# Shaping a minibinder for a halobacterial VapC

The target is VapC, a tRNA(fMet)-specific endonuclease from Halobacteria. The site spans helices, loops and strands, mixing nonpolar side chains with acidic ones.

Target sequence: MKLLETSFLVDYLNEQPYTIEYLEANAQAEYAISTITLYEVYAGAIRSTASGETIETITDAIAWADVVAFDESAAREAADIRAALLDRGSSIPAPDILNTGVARSLGCELIATDEHFAEIPQLNTHNPRDSHS

Starting minibinder, 79 residues: MEERFRKAVEDYLKELPEELKERLASKGFPVEKLTEIGVQFMMMLYEMEKDKMSEEEALREAAERAALFLQRVMRKARR

Modelled complex:
């Protein structure tokens, strides 16, 4: 299963061609989106009147993906990740840490475009915008 | 152009067995909702192809690719 991170989902909702190309090239994969990512995207849509996006239009646009909750197992993983990053002096936004906790708890590959995710220990990441991806 | 997208999606969904359509509706995906979702996929996919080929080719390609996304929605809904 592949967990689609907020940056990828935002680009998909903005109809960036690389996102569609990625999803088609990986047609057999199972895709998940965390409730952390949905919170971020829904909050943005509620605050923005310029995009035309609503909770309903976003829900329809991602109807092909599974929604996965930030649960107790994800909370334990996220706490461990946060501790490791603090020990190293790394600064990663809290929602991104929570999402990496979801990915680690489920054994998902994280699909994300932000390079700071590569700093997360024991997490498989893939950036579909890389020239070799 | 939306009317052409809608007709293509409706033609695709019309071929599904009535029993399957009833099951999908009971899971929150009535044909009307699947049609709206499919039209959204077609608009996006057509926009990506329209400058690369003829209008009719772009519509055909968009319809084929949109069907793959709709199949994912229907597969998920039946789980």
């Amino acid at each position: 299963m592949k967990l689609l991170e907020t940056s990828f989902l935002v680009d998909y909702l903005n109809e960036q061609p690389y996102t569609i190309e990625y999803l088609e090239a990986n047609a057999q994969a199972e895709y998940a989106i965390s409730t952390i990512t949905l919170y971020e995207v829904y909050a943005g849509a509620i605050r923005s009147t310029a995009s035309g996006e609503t909770i309903e239009t976003i829900t329809d646009a991602i109807a092909w993906a599974d929604v996965v909750a930030f649960d107790e197992s994800a909370a334990r993983e996220a706490a461990d990740i946060r501790a490791a990053l603090l020990d190293r002096g790394s600064s990663i936004p809290a929602p991104d840490i929570l999402n990496t906790g979801v990915a680690r708890s489920l054994g998902c590959e994280l699909i994300a475009t932000d390079e700071h995710f590569a700093e997360i220990p024991q997490l498989n990441t893939h950036n579909p915008r890389d020239s070799h991806s | 152009m939306e009317e052409r997208f809608r007709k293509a999606v409706e033609d695709y969904l019309k071929e599904l067995p009535e029993e399957l359509k009833e099951r999908l509706a009971s899971k929150g995906f009535p044909v009307e909702k699947l049609t709206e979702i499919g039209v959204q996929f077609m608009m996006m996919l057509y926009e990506m192809e329209k400058d690369k080929m003829s209008e009719e080719e772009a519509l055909r390609e968009a319809a084929e690719r949109a069907a793959l996304f709709l199949q994912r929605v229907m597969r998920k809904a039946r789980r």

All structures and outcomes here come from computed predictions, not from measurements. Each candidate makes one change to the binder's parent sequence, meaning the best design so far.

## Polar contacts along the binder's third and fourth helices

Binder Lys33 forms a salt bridge with target Asp60. Does changing lysine 33 to arginine compromise recognition of the target?

No, predicted recognition improves, and the change is kept. Arg33 bridges to the same aspartate, perhaps with better geometry through its broad guanidinium group. Elsewhere, binder Met48 loses contact with target Pro17.

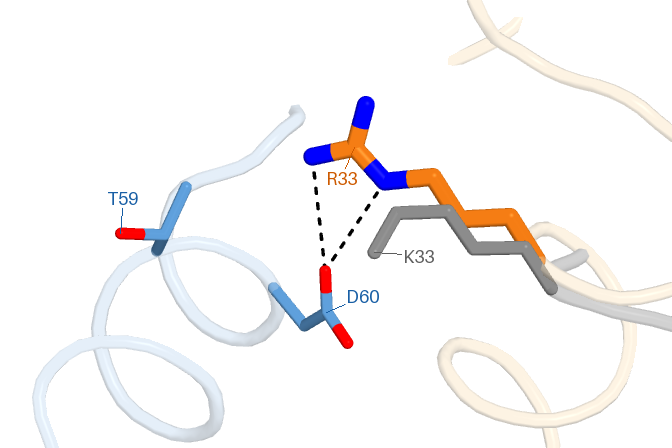
Lysine 33 (gray) to arginine (orange), with target Thr59 and Asp60 (blue). Each close-up shows one of several predicted models, with close polar atoms joined by dashes; the discussion ignores those that don't recur across predictions.

Binder Arg75 hydrogen-bonds to the backbone of target Ala27. What is the predicted effect on binding of changing arginine 75 to threonine?

Neutral, so the parent sequence stays. Thr75 makes no lasting contact with the target, suggesting that the hydrogen bond contributes little.

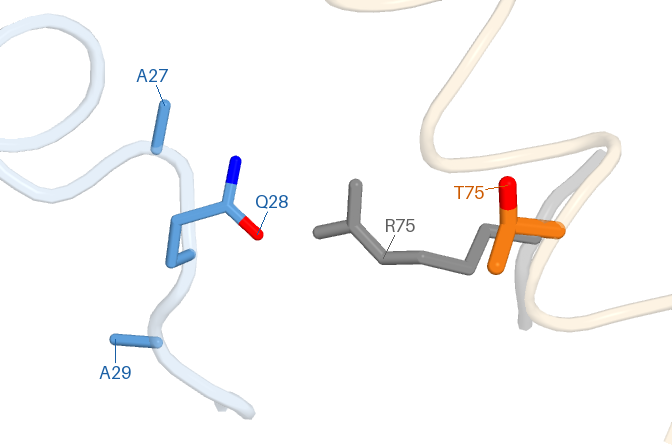
Arginine 75 to threonine, with target Ala27, Gln28 and Ala29.

Binder Gln40 hydrogen-bonds to the target's Thr57 backbone and rests against its Ala61. True or false: changing glutamine 40 to aspartate weakens predicted binding?

True, by a large margin, and Gln40 stays. The candidate cannot be placed reliably on the target, so its contacts are unknown. Aspartate cannot donate that hydrogen bond, and its charge may be repelled by target Asp60.

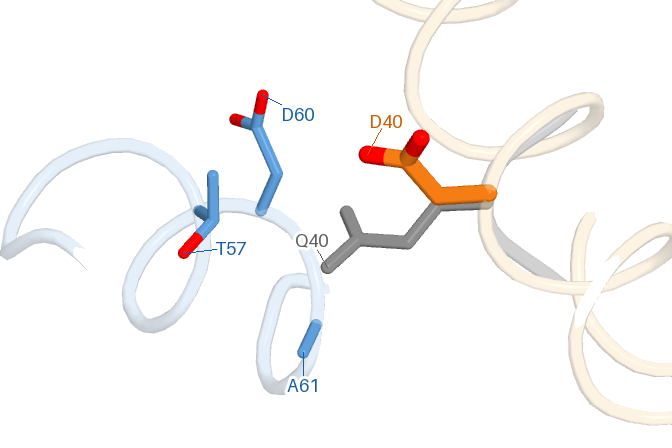
Glutamine 40 to aspartate, overlaid on the parent sequence's pose, with target Thr57, Asp60 and Ala61.

## Around target Glu15

Binder Glu47 only grazes target Glu15. Does changing glutamate 47 to arginine make a better or a worse binder?

A better one, as modelled, and the change carries forward. Arg47 forms a salt bridge with Glu15, so the gain probably comes from replacing like charges with an attracting pair.

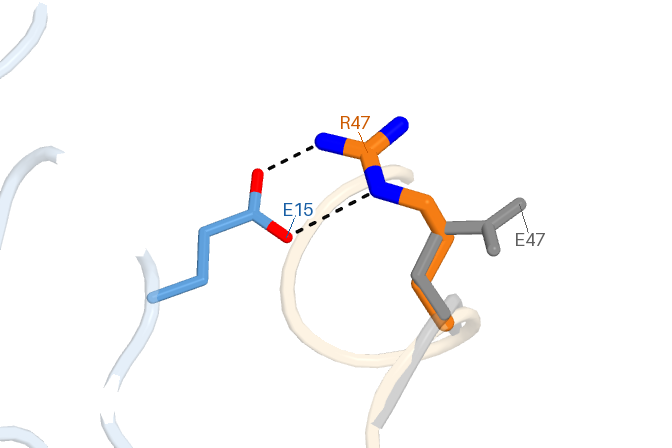
Glutamate 47 to arginine, with target Glu15.

Binder Met44 lies against target Tyr12, Glu15 and Ile20. Does changing methionine 44 to asparagine compromise recognition?

Yes, predicted recognition suffers, and Met44 stays. Asn44 retains only the Glu15 contact. It is probably too short and polar to cover the tyrosine and isoleucine.

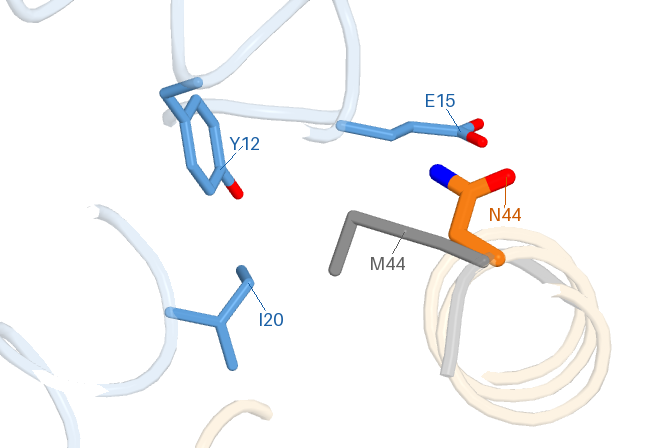
Methionine 44 to asparagine, with target Tyr12, Glu15 and Ile20.

## Around target Trp64 and Ile20

Binder Arg72 hydrogen-bonds to the target backbone at Asn26 and Ala27, and touches target Ala27, Tyr31 and Trp64. How does changing arginine 72 to methionine affect predicted binding?

Very positively, and Met72 joins the parent sequence. It gives up the hydrogen bonds but keeps the other contacts, and an uncharged chain probably suits this aromatic patch better. Binder Leu68 now meets target Glu24 and Ala27, binder Met48 shifts from target Glu15 to Pro17, and binder Lys76 loses its bond to the target's Ala65 backbone.

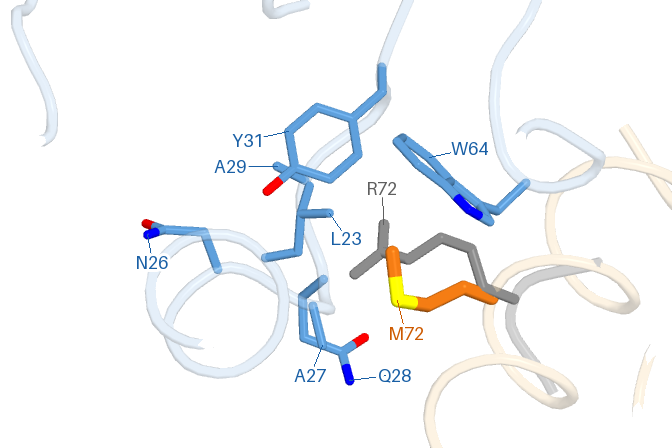
Arginine 72 to methionine, with target residues including Asn26, Ala27, Tyr31 and Trp64.

Binder Val73 nestles against target Ala63 and Trp64. True or false: changing valine 73 to phenylalanine lowers the expected affinity?

True, sharply, and Val73 stays. Phe73 touches the same residues, and binder Lys76 even regains its bond to target Ala65, so the contacts do not explain the drop. The ring may be too bulky for this space.

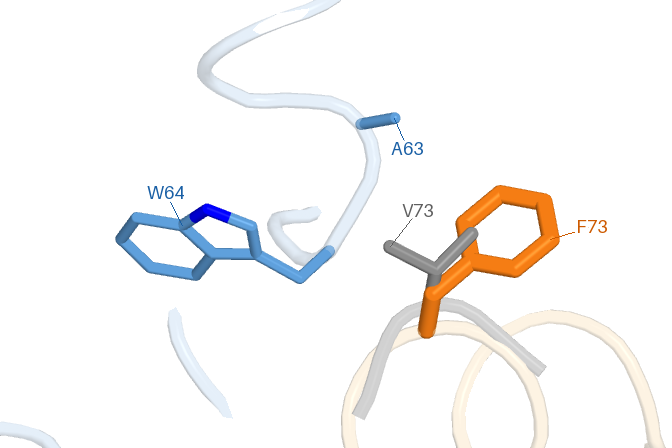
Valine 73 to phenylalanine, with target Ala63 and Trp64.

Binder Leu45 scarcely reaches target Ile20 and Glu24. Would changing leucine 45 to phenylalanine give a better or a worse binder?

Neither; predicted binding is comparable, and Leu45 stays. Phe45 settles against Ile20, and binder Phe69 gains contact with target Trp64, but the added contact brings no evident benefit.

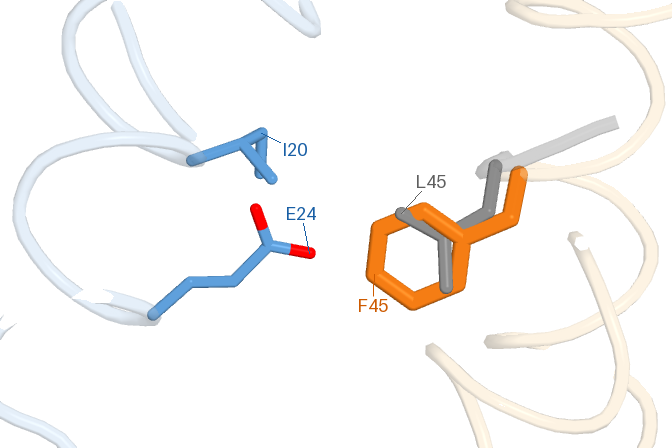
Leucine 45 to phenylalanine, with target Ile20 and Glu24.

## Along the target from Glu15 to Gln28

Binder Arg75 now touches target Gln28 besides bonding to the Ala27 backbone. Does changing arginine 75 to lysine compromise recognition?

No, computed recognition is about the same, and Arg75 stays. Lys75 hydrogen-bonds to the backbone and side chain of Gln28 instead, apparently an even trade.

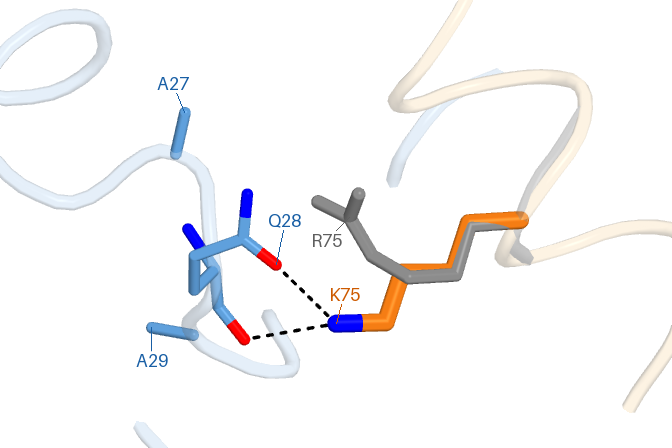
Arginine 75 to lysine, with target Ala27, Gln28 and Ala29.

Binder Arg47 pairs with target Glu15. What is the expected effect on binding of changing arginine 47 to lysine?

Neutral, so Arg47 remains. Lys47 preserves the salt bridge, suggesting that positive charge matters more here than the group carrying it.

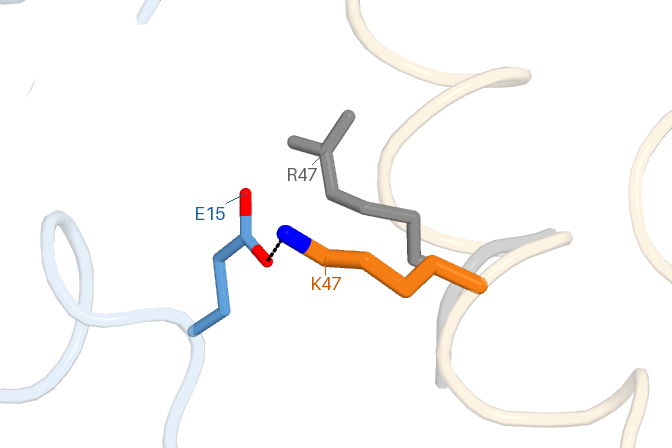
Arginine 47 to lysine, with target Glu15.

Binder Leu68 leans on target Glu24 and Ala27. True or false: after changing leucine 68 to tyrosine, the candidate is predicted to bind less well than the parent sequence?

True, and Leu68 stays. Tyr68 finds no stable contact, possibly because its rigid ring cannot fit where leucine does. Binder Met48 also slips from target Pro17 to Glu15, and binder Lys76 loses touch with target Asp66.

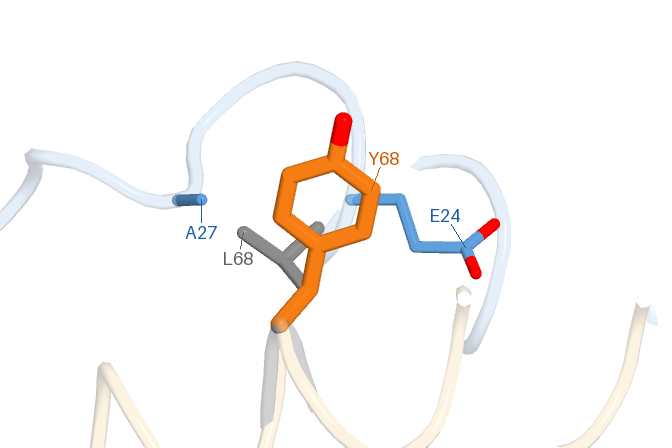
Leucine 68 to tyrosine, with target Glu24 and Ala27.

## The end of the binder's fourth helix

Binder Lys76 hydrogen-bonds to the target's Ala63 backbone and lies along its Trp64, Ala65 and Asp66. Does changing lysine 76 to asparagine make a better or a worse binder?

Neither, by prediction, and Lys76 stays. Asn76 bonds to both the Ala63 and Ala65 backbones and still touches Trp64 and Ala65, though not Asp66. Binder Arg75 adds a bond to the target's Ala29 backbone. These bonds may offset the lost contact.

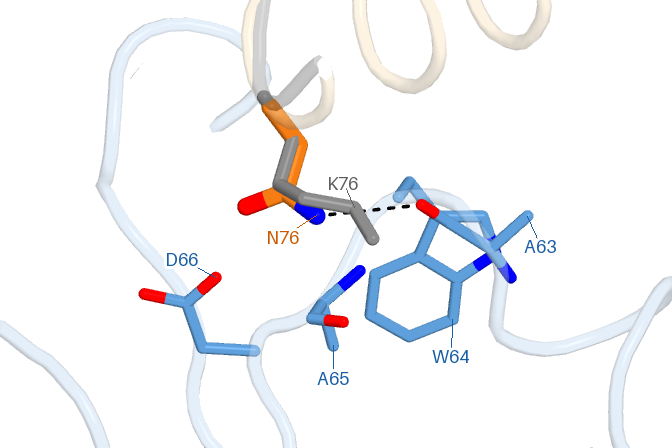
Lysine 76 to asparagine, with target Ala63, Trp64, Ala65 and Asp66.

Binder Arg75 still engages the target's Ala27 backbone and Gln28. Does changing arginine 75 to glutamine compromise recognition?

No, modelled recognition is essentially unaffected, and the parent sequence stands. Gln75 merely brushes those residues, again suggesting that this position carries little of the interface.

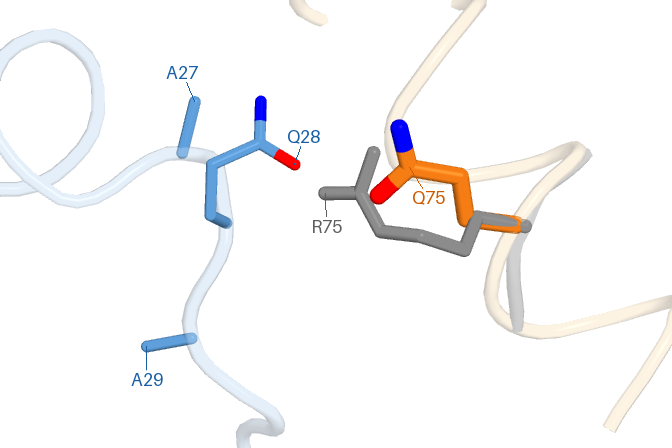
Arginine 75 to glutamine, with target Ala27, Gln28 and Ala29.

Binder Lys76 runs along the target from Ala63 to Asp66. What is the predicted effect on binding of changing lysine 76 to arginine?

Neutral, and Lys76 remains. Arg76 touches that whole stretch, adding a bond to the Ala65 backbone and a salt bridge with Asp66. The cost of shedding water and ordering a long side chain may cancel these gains.

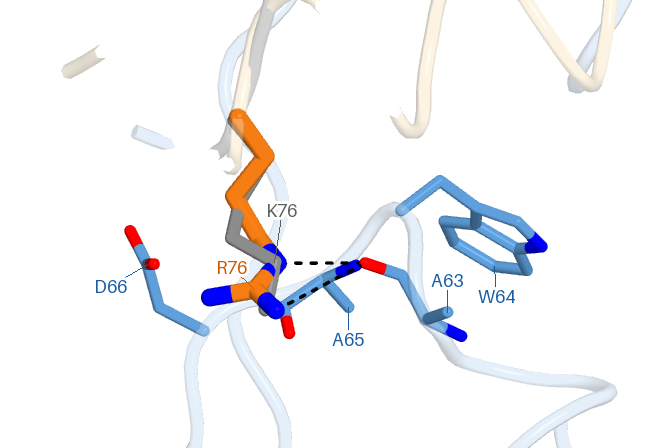
Lysine 76 to arginine, with target Ala63, Trp64, Ala65 and Asp66.

## Acidic residues on the target's helices

Binder Arg65 forms a salt bridge with target Glu24. True or false: changing arginine 65 to phenylalanine weakens computed binding?

True, greatly, and Arg65 stays. Phe65 touches Glu24 but cannot balance its charge, which is the likely cause. Binder Phe69 also loses contact with Glu24. New contacts from binder Met48 to target Glu15 and from binder Arg75 to the target's Ala29 backbone do not compensate.

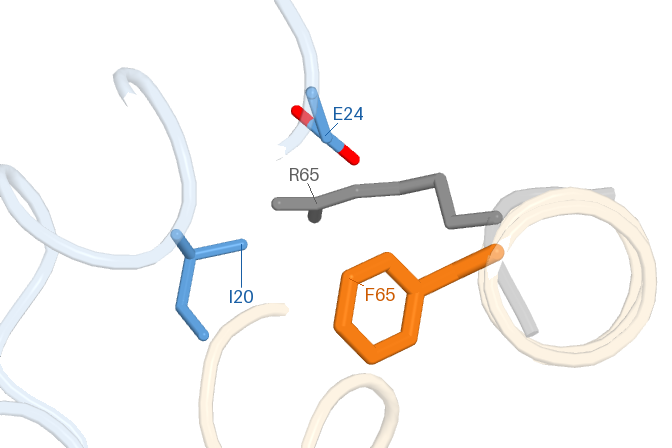
Arginine 65 to phenylalanine, with target Ile20 and Glu24.

Binder Glu36, near target Asp60 in the starting design, now has no persistent target contact. Would changing glutamate 36 to lysine give a better or a worse binder?

Neither; expected binding is comparable, and Glu36 stays. Lys36 forms a salt bridge with target Glu56, but the pair may be too exposed to water to add much.

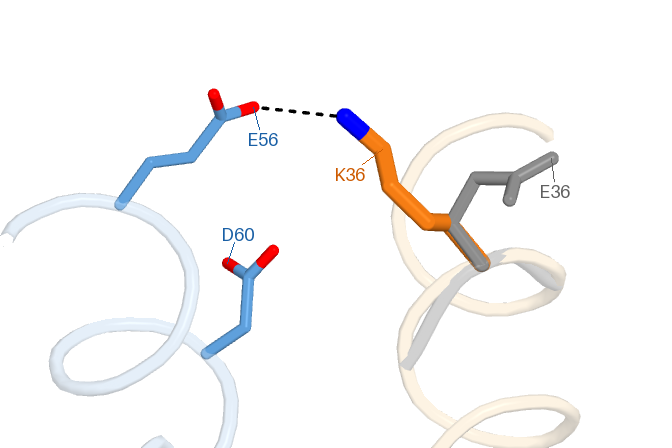
Glutamate 36 to lysine, with target Glu56 and Asp60.

## The whole interface

The best design combines lysine 33 to arginine, glutamate 47 to arginine and arginine 72 to methionine. It ranks far above the start, with a confidently predicted interface.

Final sequence: MEERFRKAVEDYLKELPEELKERLASKGFPVERLTEIGVQFMMMLYRMEKDKMSEEEALREAAERAALFLQMVMRKARR

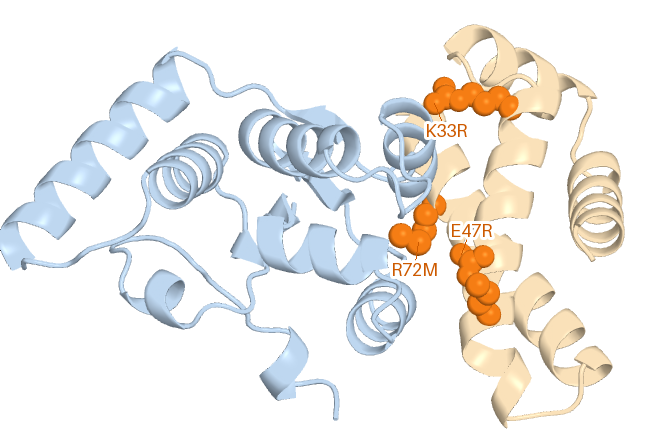
The final complex, with the target pale blue, the binder pale orange and the changed side chains as orange spheres.

What does this target want from a binder?

The predictions favor well-fitted nonpolar side chains: binder Met72 against target Tyr31 and Trp64, compact Val73 against target Ala63 and Trp64, Leu68 against target Ala27, and Met44 against target Ile20. Binder Phe29, Ile37, Phe41, Met48 and Phe69 also line the interface, though no candidate tests them.

They also favor positive partners for particular acids: binder Arg65 for target Glu24, arginine or lysine at 47 for target Glu15, and arginine over lysine at 33 for target Asp60. Binder positions 36, 45, 75 and 76 tolerate the changes tried, and extra contacts there bring no clear gain.

In the binder, the predictions disfavor aspartate in place of the hydrogen-bonding Gln40, a short polar residue at 44, aromatic bulk at 68 or 73, and an uncharged ring in place of Arg65.